Nanobody design against a phage gp6-like head-tail connector protein

The target is a phage gp6-like head-tail connector protein from Streptosporangiales, possibly just one domain of it. The site is mainly helical, formed by an acidic stretch near the N-terminus and a segment much later in the chain.

Target sequence: MADTITAIVNADEVAVRAGLPLPLDATARAVIEEAIEDAYAEAAAHLRRPPLPETFTQKGVRADGRGGWLLNYDPVVEVLKVEPETIASDPAWEYSPPRYTITYRAGLDPATDPRYGRVLARYLKWAAANSPLVRRLAQTVPGSRLIASVNIEGQGVSYENAATGQDAAGAPPTLASLDEWVRPIVYQAPDLGPHPIETGMAWQF

Starting nanobody, 112 residues: EVQLVESGGGLVQAGGSLRLSCVASGITLSRHILAWYRQPPGNERDWVATITRREPVYADSVKGRFTVSRDNAKNTLYLQMNSLEPEDTATYYCWDFNGNIWGQGTLVTVSS

Predicted structure:
Amino acid sequence: MADTITAIVNADEVAVRAGLPLPLDATARAVIEEAIEDAYAEAAAHLRRPPLPETFTQKGVRADGRGGWLLNYDPVVEVLKVEPETIASDPAWEYSPPRYTITYRAGLDPATDPRYGRVLARYLKWAAANSPLVRRLAQTVPGSRLIASVNIEGQGVSYENAATGQDAAGAPPTLASLDEWVRPIVYQAPDLGPHPIETGMAWQF
Amino acid sequence: EVQLVESGGGLVQAGGSLRLSCVASGITLSRHILAWYRQPPGNERDWVATITRREPVYADSVKGRFTVSRDNAKNTLYLQMNSLEPEDTATYYCWDFNGNIWGQGTLVTVSS
């Protein structure tokens, strides 16, 4: 998981956006990496699917009747392993559909959608740089560039380069920047807890 | 009042082990980023280890010998120090990054 995220954004990129000096010491790197993980989790919740391909092992899987599998996560990138499950002998079970343990990769993939990859990376970098963790880090690091000027109207303080979000597109990205890739809503009550597909439960709706 | 209190320091022979504790009061350490630092006599404070919600990270000089952990039920951060060397002699401090709070330190002396 962490290695996949670092292929999209790393702690140094977040530090530069947040105005933190390089090189990062190990604690600063760990703080920023946790902030990136937090942003990733927010993206995952918003998308209702893995923001990057991840490997899952799902037990009790049945065939979908179309040559595929009833898997909890999409989009499916590849099926890595299919193992028949042992079922205790019982005459009543001779008509039960077979069950499988399947190891597979699923999630949105920047390799097949480079535009998604750029949007995701931009979001993660921005969200991490503006996170409470990184703001706290900036307050504890000597030589931070987070305060560029003092606005005296009402005693405001202007921050430069940190969370302002200056890039070629202009506006800071938000979770809404990912809306194009959000998993369509499956008809199910929204407040019953985690969506069964999102929790890895293969059999329940 | 918010406090971090270290304990478990003392005199130990090289090759020995100690476990340091850092108990918080007035603040809950659950989900906080926590670290151990040490200050050798006459030197600046050096980073030892940091624990997050992910894998802990360690300074190269202690990797494989020291283990950081936490017990949320006791609101306590631990540092298990094994295979101690004279160079590990220092006052050890715990730090709560989220609250920017330091403990007062516990002295560890490793004799030859």
């Amino acid at each position: 998981m962490a290695d996949t995220i670092t292929a999209i954004v790393n702690a140094d990129e977040v530090a530069v956006r947040a105005g933190l000096p390089l090189p990062l010491d190990a604690t600063a790197r760990a703080v920023i990496e946790e902030a990136i993980e937090d942003a990733y989790a927010e993206a995952a919740a918003h998308l209702r699917r893995p923001p990057l391909p991840e490997t899952f092992t799902q037990k009790g899987v049945r065939a979908d009747g179309r040559g595929g599998w009833l898997l909890n996560y999409d989009p499916v990138v590849e099926v890595l392993k299919v193992e028949p499950e042992t079922i205790a002998s019982d005459p009543a079970w001779e008509y039960s559909p077979p069950r499988y343990t399947i190891t597979y990769r699923a999630g949105l993939d920047p390799a097949t959608d480079p535009r998604y990859g750029r949007v995701l990376a931009r979001y993660l970098k921005w969200a991490a740089a503006n996170s409470p963790l990184v703001r706290r880090l900036a307050q504890t690091v000597p030589g931070s560039r987070l305060i560029a000027s003092v606005n005296i109207e009402g005693q405001g303080v202007s921050y430069e380069n940190a969370a302002t979000g200056q890039d070629a597109a202009g506006a800071p990205p938000t979770l809404a920047s990912l809306d194009e890739w959000v998993r369509p809503i499956v008809y199910q009550a929204p407040d019953l807890g985690p969506h069964p597909i999102e929790t890895g439960m293969a059999w329940q709706f | 009042e918010v406090q971090l209190v270290e304990s478990g320091g003392g005199l130990v022979q090289a090759g020995g082990s100690l476990r340091l504790s850092c108990v918080a009061s007035g603040i809950t350490l659950s989900r906080h980023i926590l670290a151990w630092y040490r200050q050798p006599p006459g030197n600046e404070r050096d980073w030892v280890a940091t624990i997050t919600r992910r894998e802990p990270v360690y300074a190269d000089s202690v990797k494989g010998r020291f283990t950081v952990s936490r017990d949320n039920a006791k609101n306590t951060l631990y540092l298990q120090m094994n295979s101690l060397e004279p160079e590990d002699t220092a006052t050890y401090y715990c730090w709560d990054f989220n609250g920017n709070i330091w403990g007062q330190g516990t002295l560890v002396t490793v004799s030859s």

Both chains are numbered sequentially, without an antibody numbering scheme. All structures and binding effects here are computed rather than measured, and may be mistaken. Each candidate is built on the current lead and compared with it, beginning with the starting nanobody.

1. The R54K/V57K variant is predicted to bind less strongly. In CDR2, Lys54 keeps the arginine's salt bridge to target Glu37, and Lys57 turns a glancing contact into packing on target Ala30 and a salt bridge to Glu33. Binder Tyr37 gains hydrogen bonds to target Asp25 and Thr27, but binder Arg53 loses its backbone hydrogen bond to target Glu34. That loss may outweigh the gains; neither substitution can be blamed separately.

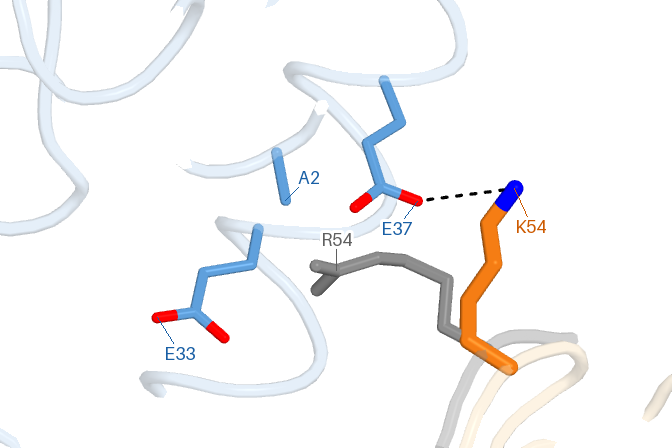
R54K near target Glu33 and Glu37, with the old side chain gray, the new one orange and target residues blue. Each close-up shows one of several predicted models, with close polar atoms joined by dashes; a bond that most other predictions lack is treated as absent in the text.

2. The predicted grip of the I33W/F97Y variant loosens sharply. In the lead, Ile33 of CDR1 packs against target Val31, Glu34 and Leu133, and Phe97 of CDR3 against target Val31, Arg136 and Leu137. The variant has no reliable docked position. Added bulk or polarity may disturb this largely hydrophobic patch.

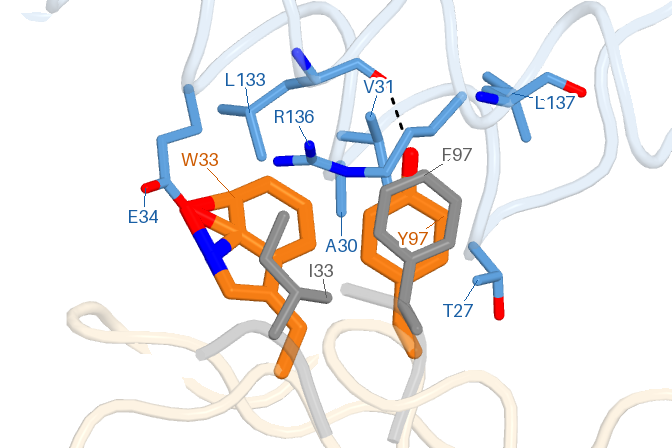
I33W/F97Y with target Val31, Glu34, Leu133, Arg136 and Leu137.

3. Next to the current lead, the F97L variant is predicted to bind far worse. Leucine stays hydrophobic but is smaller than the ring that rests on target Val31, Arg136 and Leu137. The complex becomes uncertain, suggesting that this lead depends on the ring's packing.

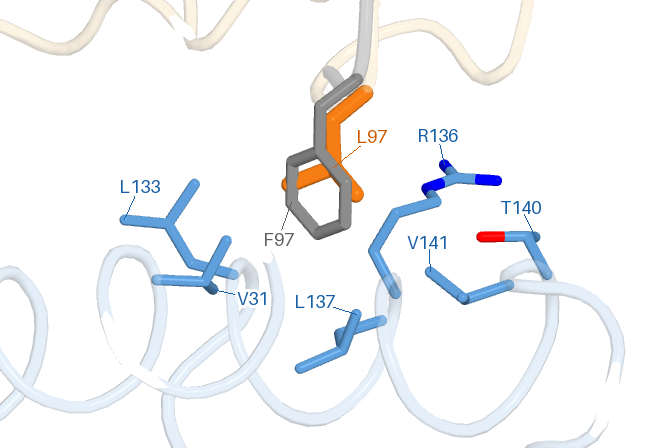
F97L beside target Val31, Arg136 and Leu137.

4. The I33W/T50R variant is expected to bind much less strongly. Tryptophan again enlarges binder position 33, while a long arginine replaces CDR2 Thr50, which hydrogen-bonds to target Thr27. No dependable arrangement emerges, and either substitution could crowd the interface.

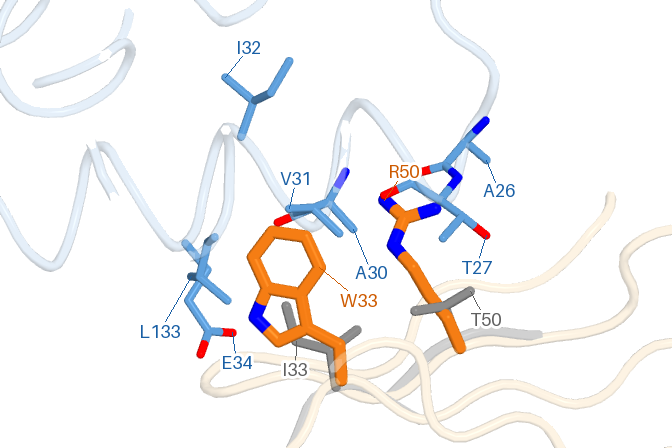
I33W/T50R laid onto the earlier design's pose, near target Thr27, Val31, Glu34 and Leu133.

5. The modelled grip of the F97I variant loosens greatly. As with leucine, the binder cannot be placed with confidence. Hydrophobicity alone apparently does not replace the ring's contacts with target Val31, Arg136 and Leu137 in this background.

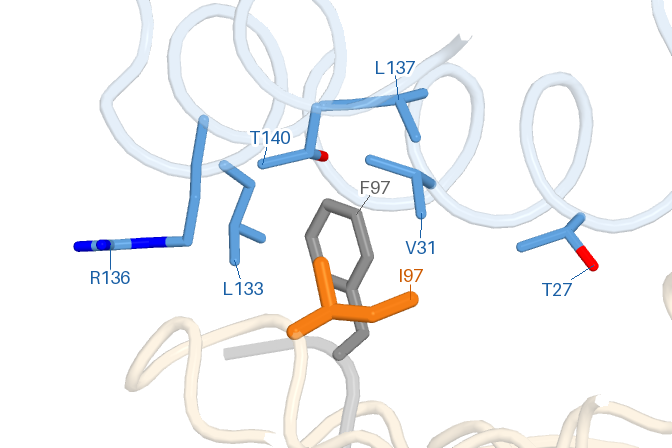
F97I among target Val31, Arg136 and Leu137.

6. Against the current lead, the R54K/F97H variant is expected to bind far worse. Lysine retains the charge facing target Glu37, while histidine offers a smaller, more polar ring to target Val31 and Leu137. The binding geometry is unresolved. Histidine may suit those nonpolar residues poorly, though its effect is not isolated.

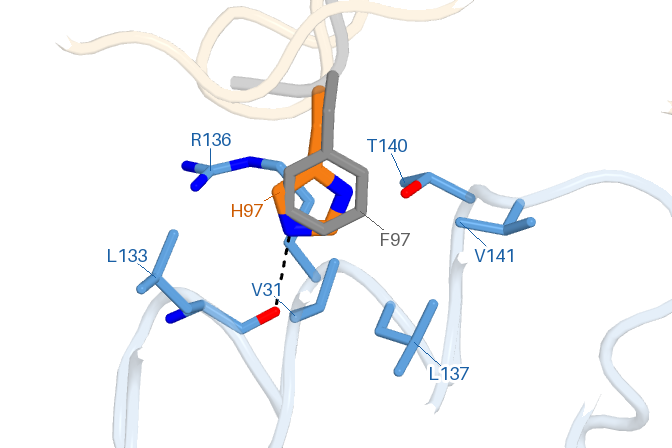
F97H with target Val31, Arg136 and Leu137.

7. The N98T variant is predicted to bind less strongly. Both side chains at this CDR3 position only graze target Leu133 and Arg136, so local contacts do not explain the result. Elsewhere, binder Arg53 again loses its backbone hydrogen bond to target Glu34, perhaps through a small shift in docking.

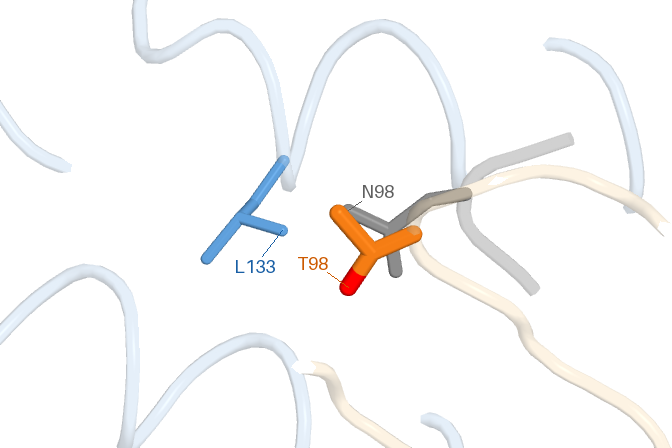
N98T near target Leu133.

8. The predicted grip of the E55R/F97L variant tightens. Glu55 in CDR2 has no lasting target contact, whereas Arg55 forms a salt bridge with target Glu37. Leu97 packs on target Arg136 and Leu137 but gives up Val31. Binder Thr52 gains packing on target Ala30, and binder Arg54 on target Glu34. Since F97L alone fares badly, E55R makes the difference, plausibly by turning repulsion from the acidic helix into attraction. Both substitutions carry forward in the new lead.

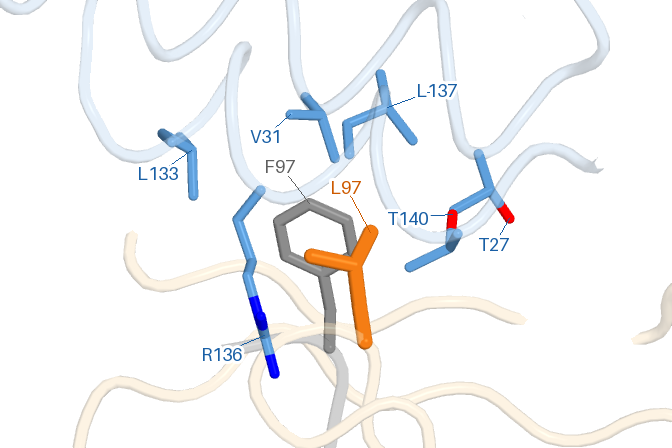
F97L, one of the pair, with target Val31, Arg136 and Leu137.

9. Next to the current lead, the R53G variant is predicted to bind far worse. Glycine keeps the backbone hydrogen bond to target Glu34 but loses this CDR2 arginine's packing there and its salt bridges to Glu34 and Asp38. A new hydrogen bond from binder Tyr37 to target Thr27 evidently does not compensate.

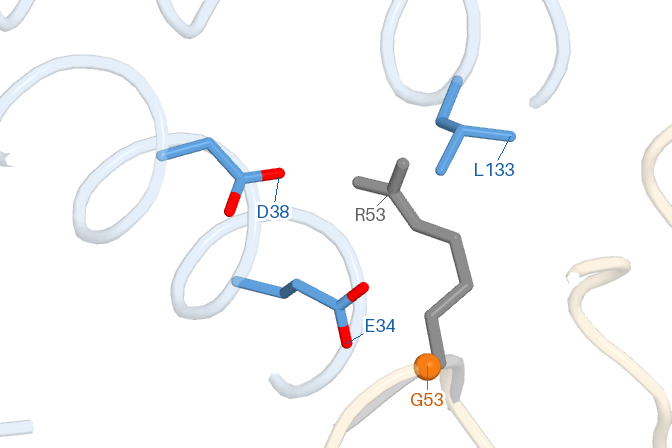
R53G beside target Glu34 and Asp38.

10. The R55Y variant is expected to bind much less strongly. The salt bridge to target Glu37 disappears, and the neutral tyrosine merely brushes target Met1, Ala30, Glu33, Glu34 and Glu37. Positive charge seems to serve this position better than an aromatic surface.

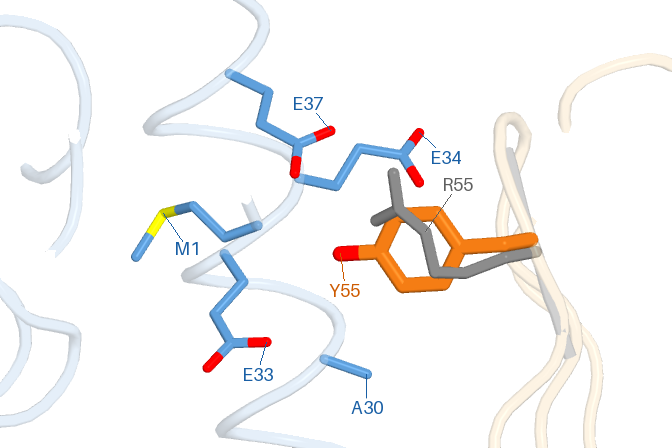
R55Y with target Met1, Ala30, Glu33, Glu34 and Glu37.

11. The computed grip of the T52R variant loosens sharply. Thr52 in CDR2 packs on target Ala30 and hydrogen-bonds to Glu34; with arginine, no credible complex is found. Although the charge suits the nearby acids, there may be too little room for so long a side chain.

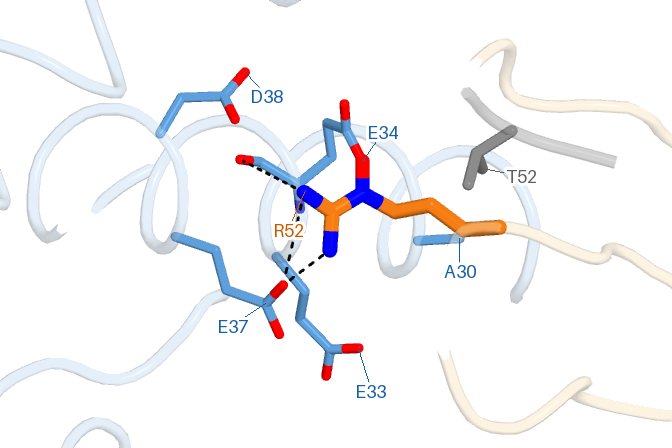
T52R near target Ala30, Glu33, Glu34 and Glu37.

12. Compared with the current lead, the R55N/N100Y variant is expected to bind far worse. Asparagine cannot make the salt bridge to target Glu37, and tyrosine enlarges CDR3 Asn100, which packs against target Thr140. The docking is uncertain, and lost charge, added bulk or both could be responsible.

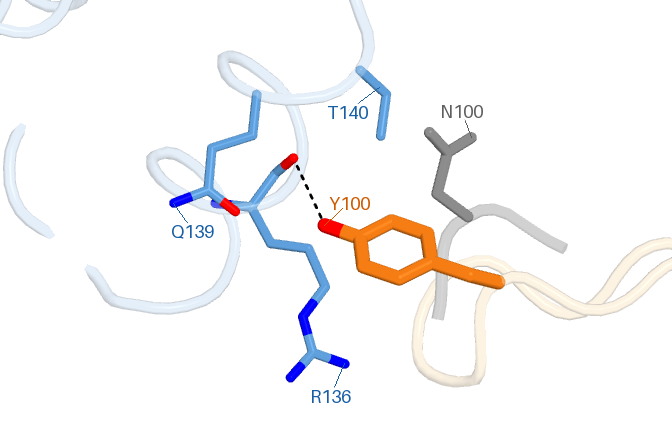
N100Y by target Arg136, Gln139 and Thr140.

13. The R55Y/N100H variant is predicted to bind much less strongly. It again removes the charge paired with target Glu37 and alters the residue against target Thr140, leaving no trustworthy placement. R55Y is already damaging alone, so this says little about histidine.

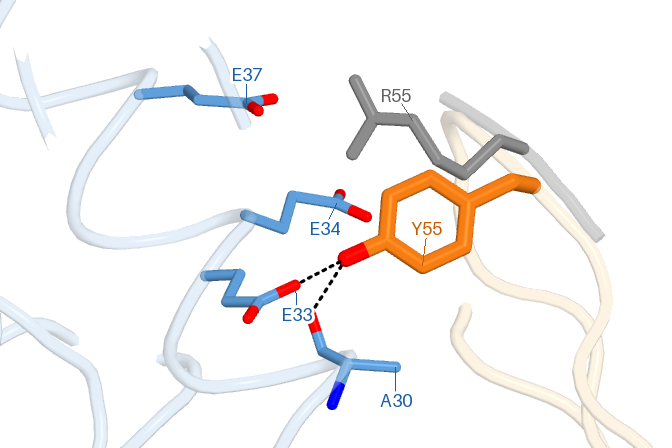
R55Y facing target Ala30, Glu33, Glu34 and Glu37.

14. The predicted grip of the T28P/I33V variant tightens. In CDR1, neither threonine nor proline at position 28 makes sustained target contact, and Val33 keeps isoleucine's packing on target Val31 and Leu133. Binder Leu97 trades target Arg136 for Thr140. Proline may stiffen the loop, or the smaller valine may ease the fit; their effects cannot be separated. Both enter the lead.

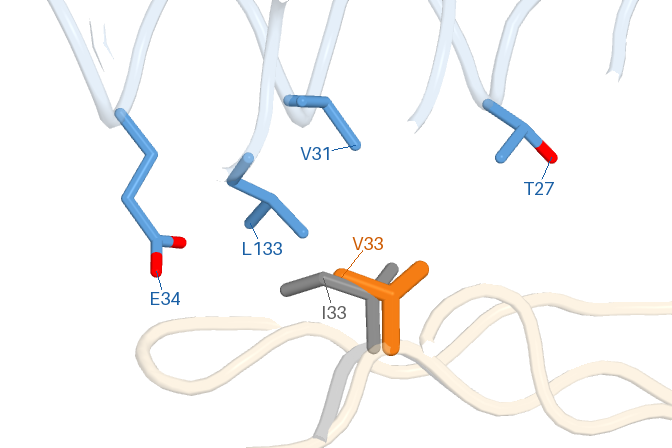
I33V with target Val31, Glu34 and Leu133.

15. Next to the current lead, the P56T variant is predicted to bind better. Neither residue at this CDR2 position steadily contacts the target, but its neighbors gain: binder Arg54 hydrogen-bonds to the backbone of target Glu34, and binder Arg55 packs on target Ala30 and Glu33. Removing proline may let the loop settle against the helix. The substitution is kept.

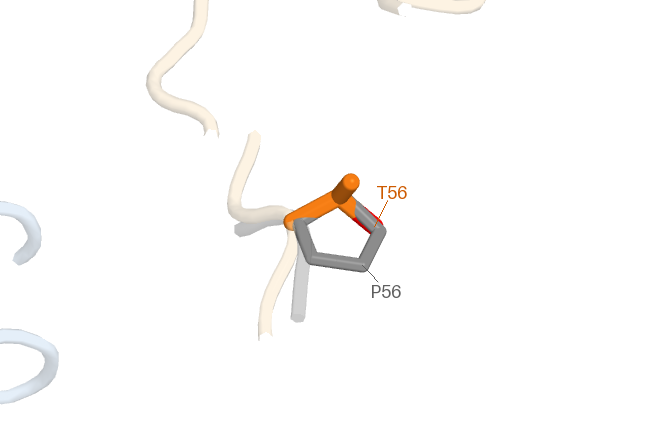
P56T, with no target residue close enough to be drawn.

The best design overall is candidate 15, carrying T28P/I33V/E55R/P56T/F97L. It is predicted to bind far better than the starting nanobody, with a confidently modelled interface.

Final sequence: EVQLVESGGGLVQAGGSLRLSCVASGIPLSRHVLAWYRQPPGNERDWVATITRRRTVYADSVKGRFTVSRDNAKNTLYLQMNSLEPEDTATYYCWDLNGNIWGQGTLVTVSS

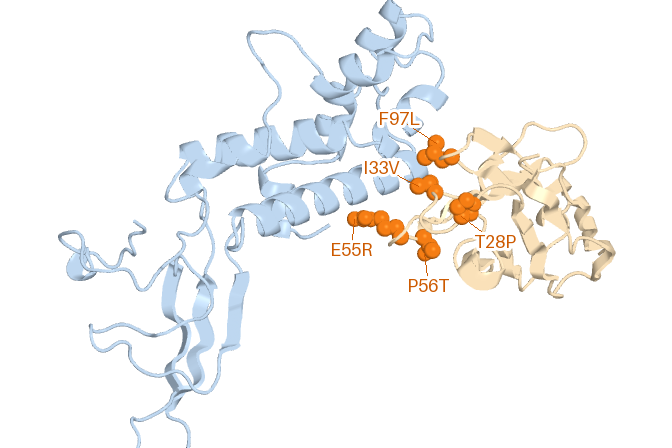
The final complex, with the target pale blue, the binder pale orange and side chains that differ from the start as orange spheres.

Against this target, the predictions favor a positively charged CDR2: arginines at binder positions 53, 54 and 55, paired with target Glu33, Glu34, Glu37 and Asp38. Small polar side chains fit beside them, with binder Thr50 and Thr52 hydrogen-bonding to target Thr27 and Glu34, and threonine preferred over proline at 56. Framework Trp47 contacts target Ala26 and Thr27 in both the starting and final designs.

The nonpolar patch appears to suit a compact hydrophobic residue at binder position 33, against target Val31 and Leu133, and another hydrophobe at 97, against target Arg136, Leu137 and Thr140. Leucine works there in the presence of Arg55, though it is not shown to beat phenylalanine. The predictions argue against removing the charge at binder positions 53 or 55, putting arginine at 52, or replacing Asn98 with threonine. Larger side chains at 33, 50 and 100 and polar rings at 97 also fare poorly, but appear only in combinations, so those warnings are less certain.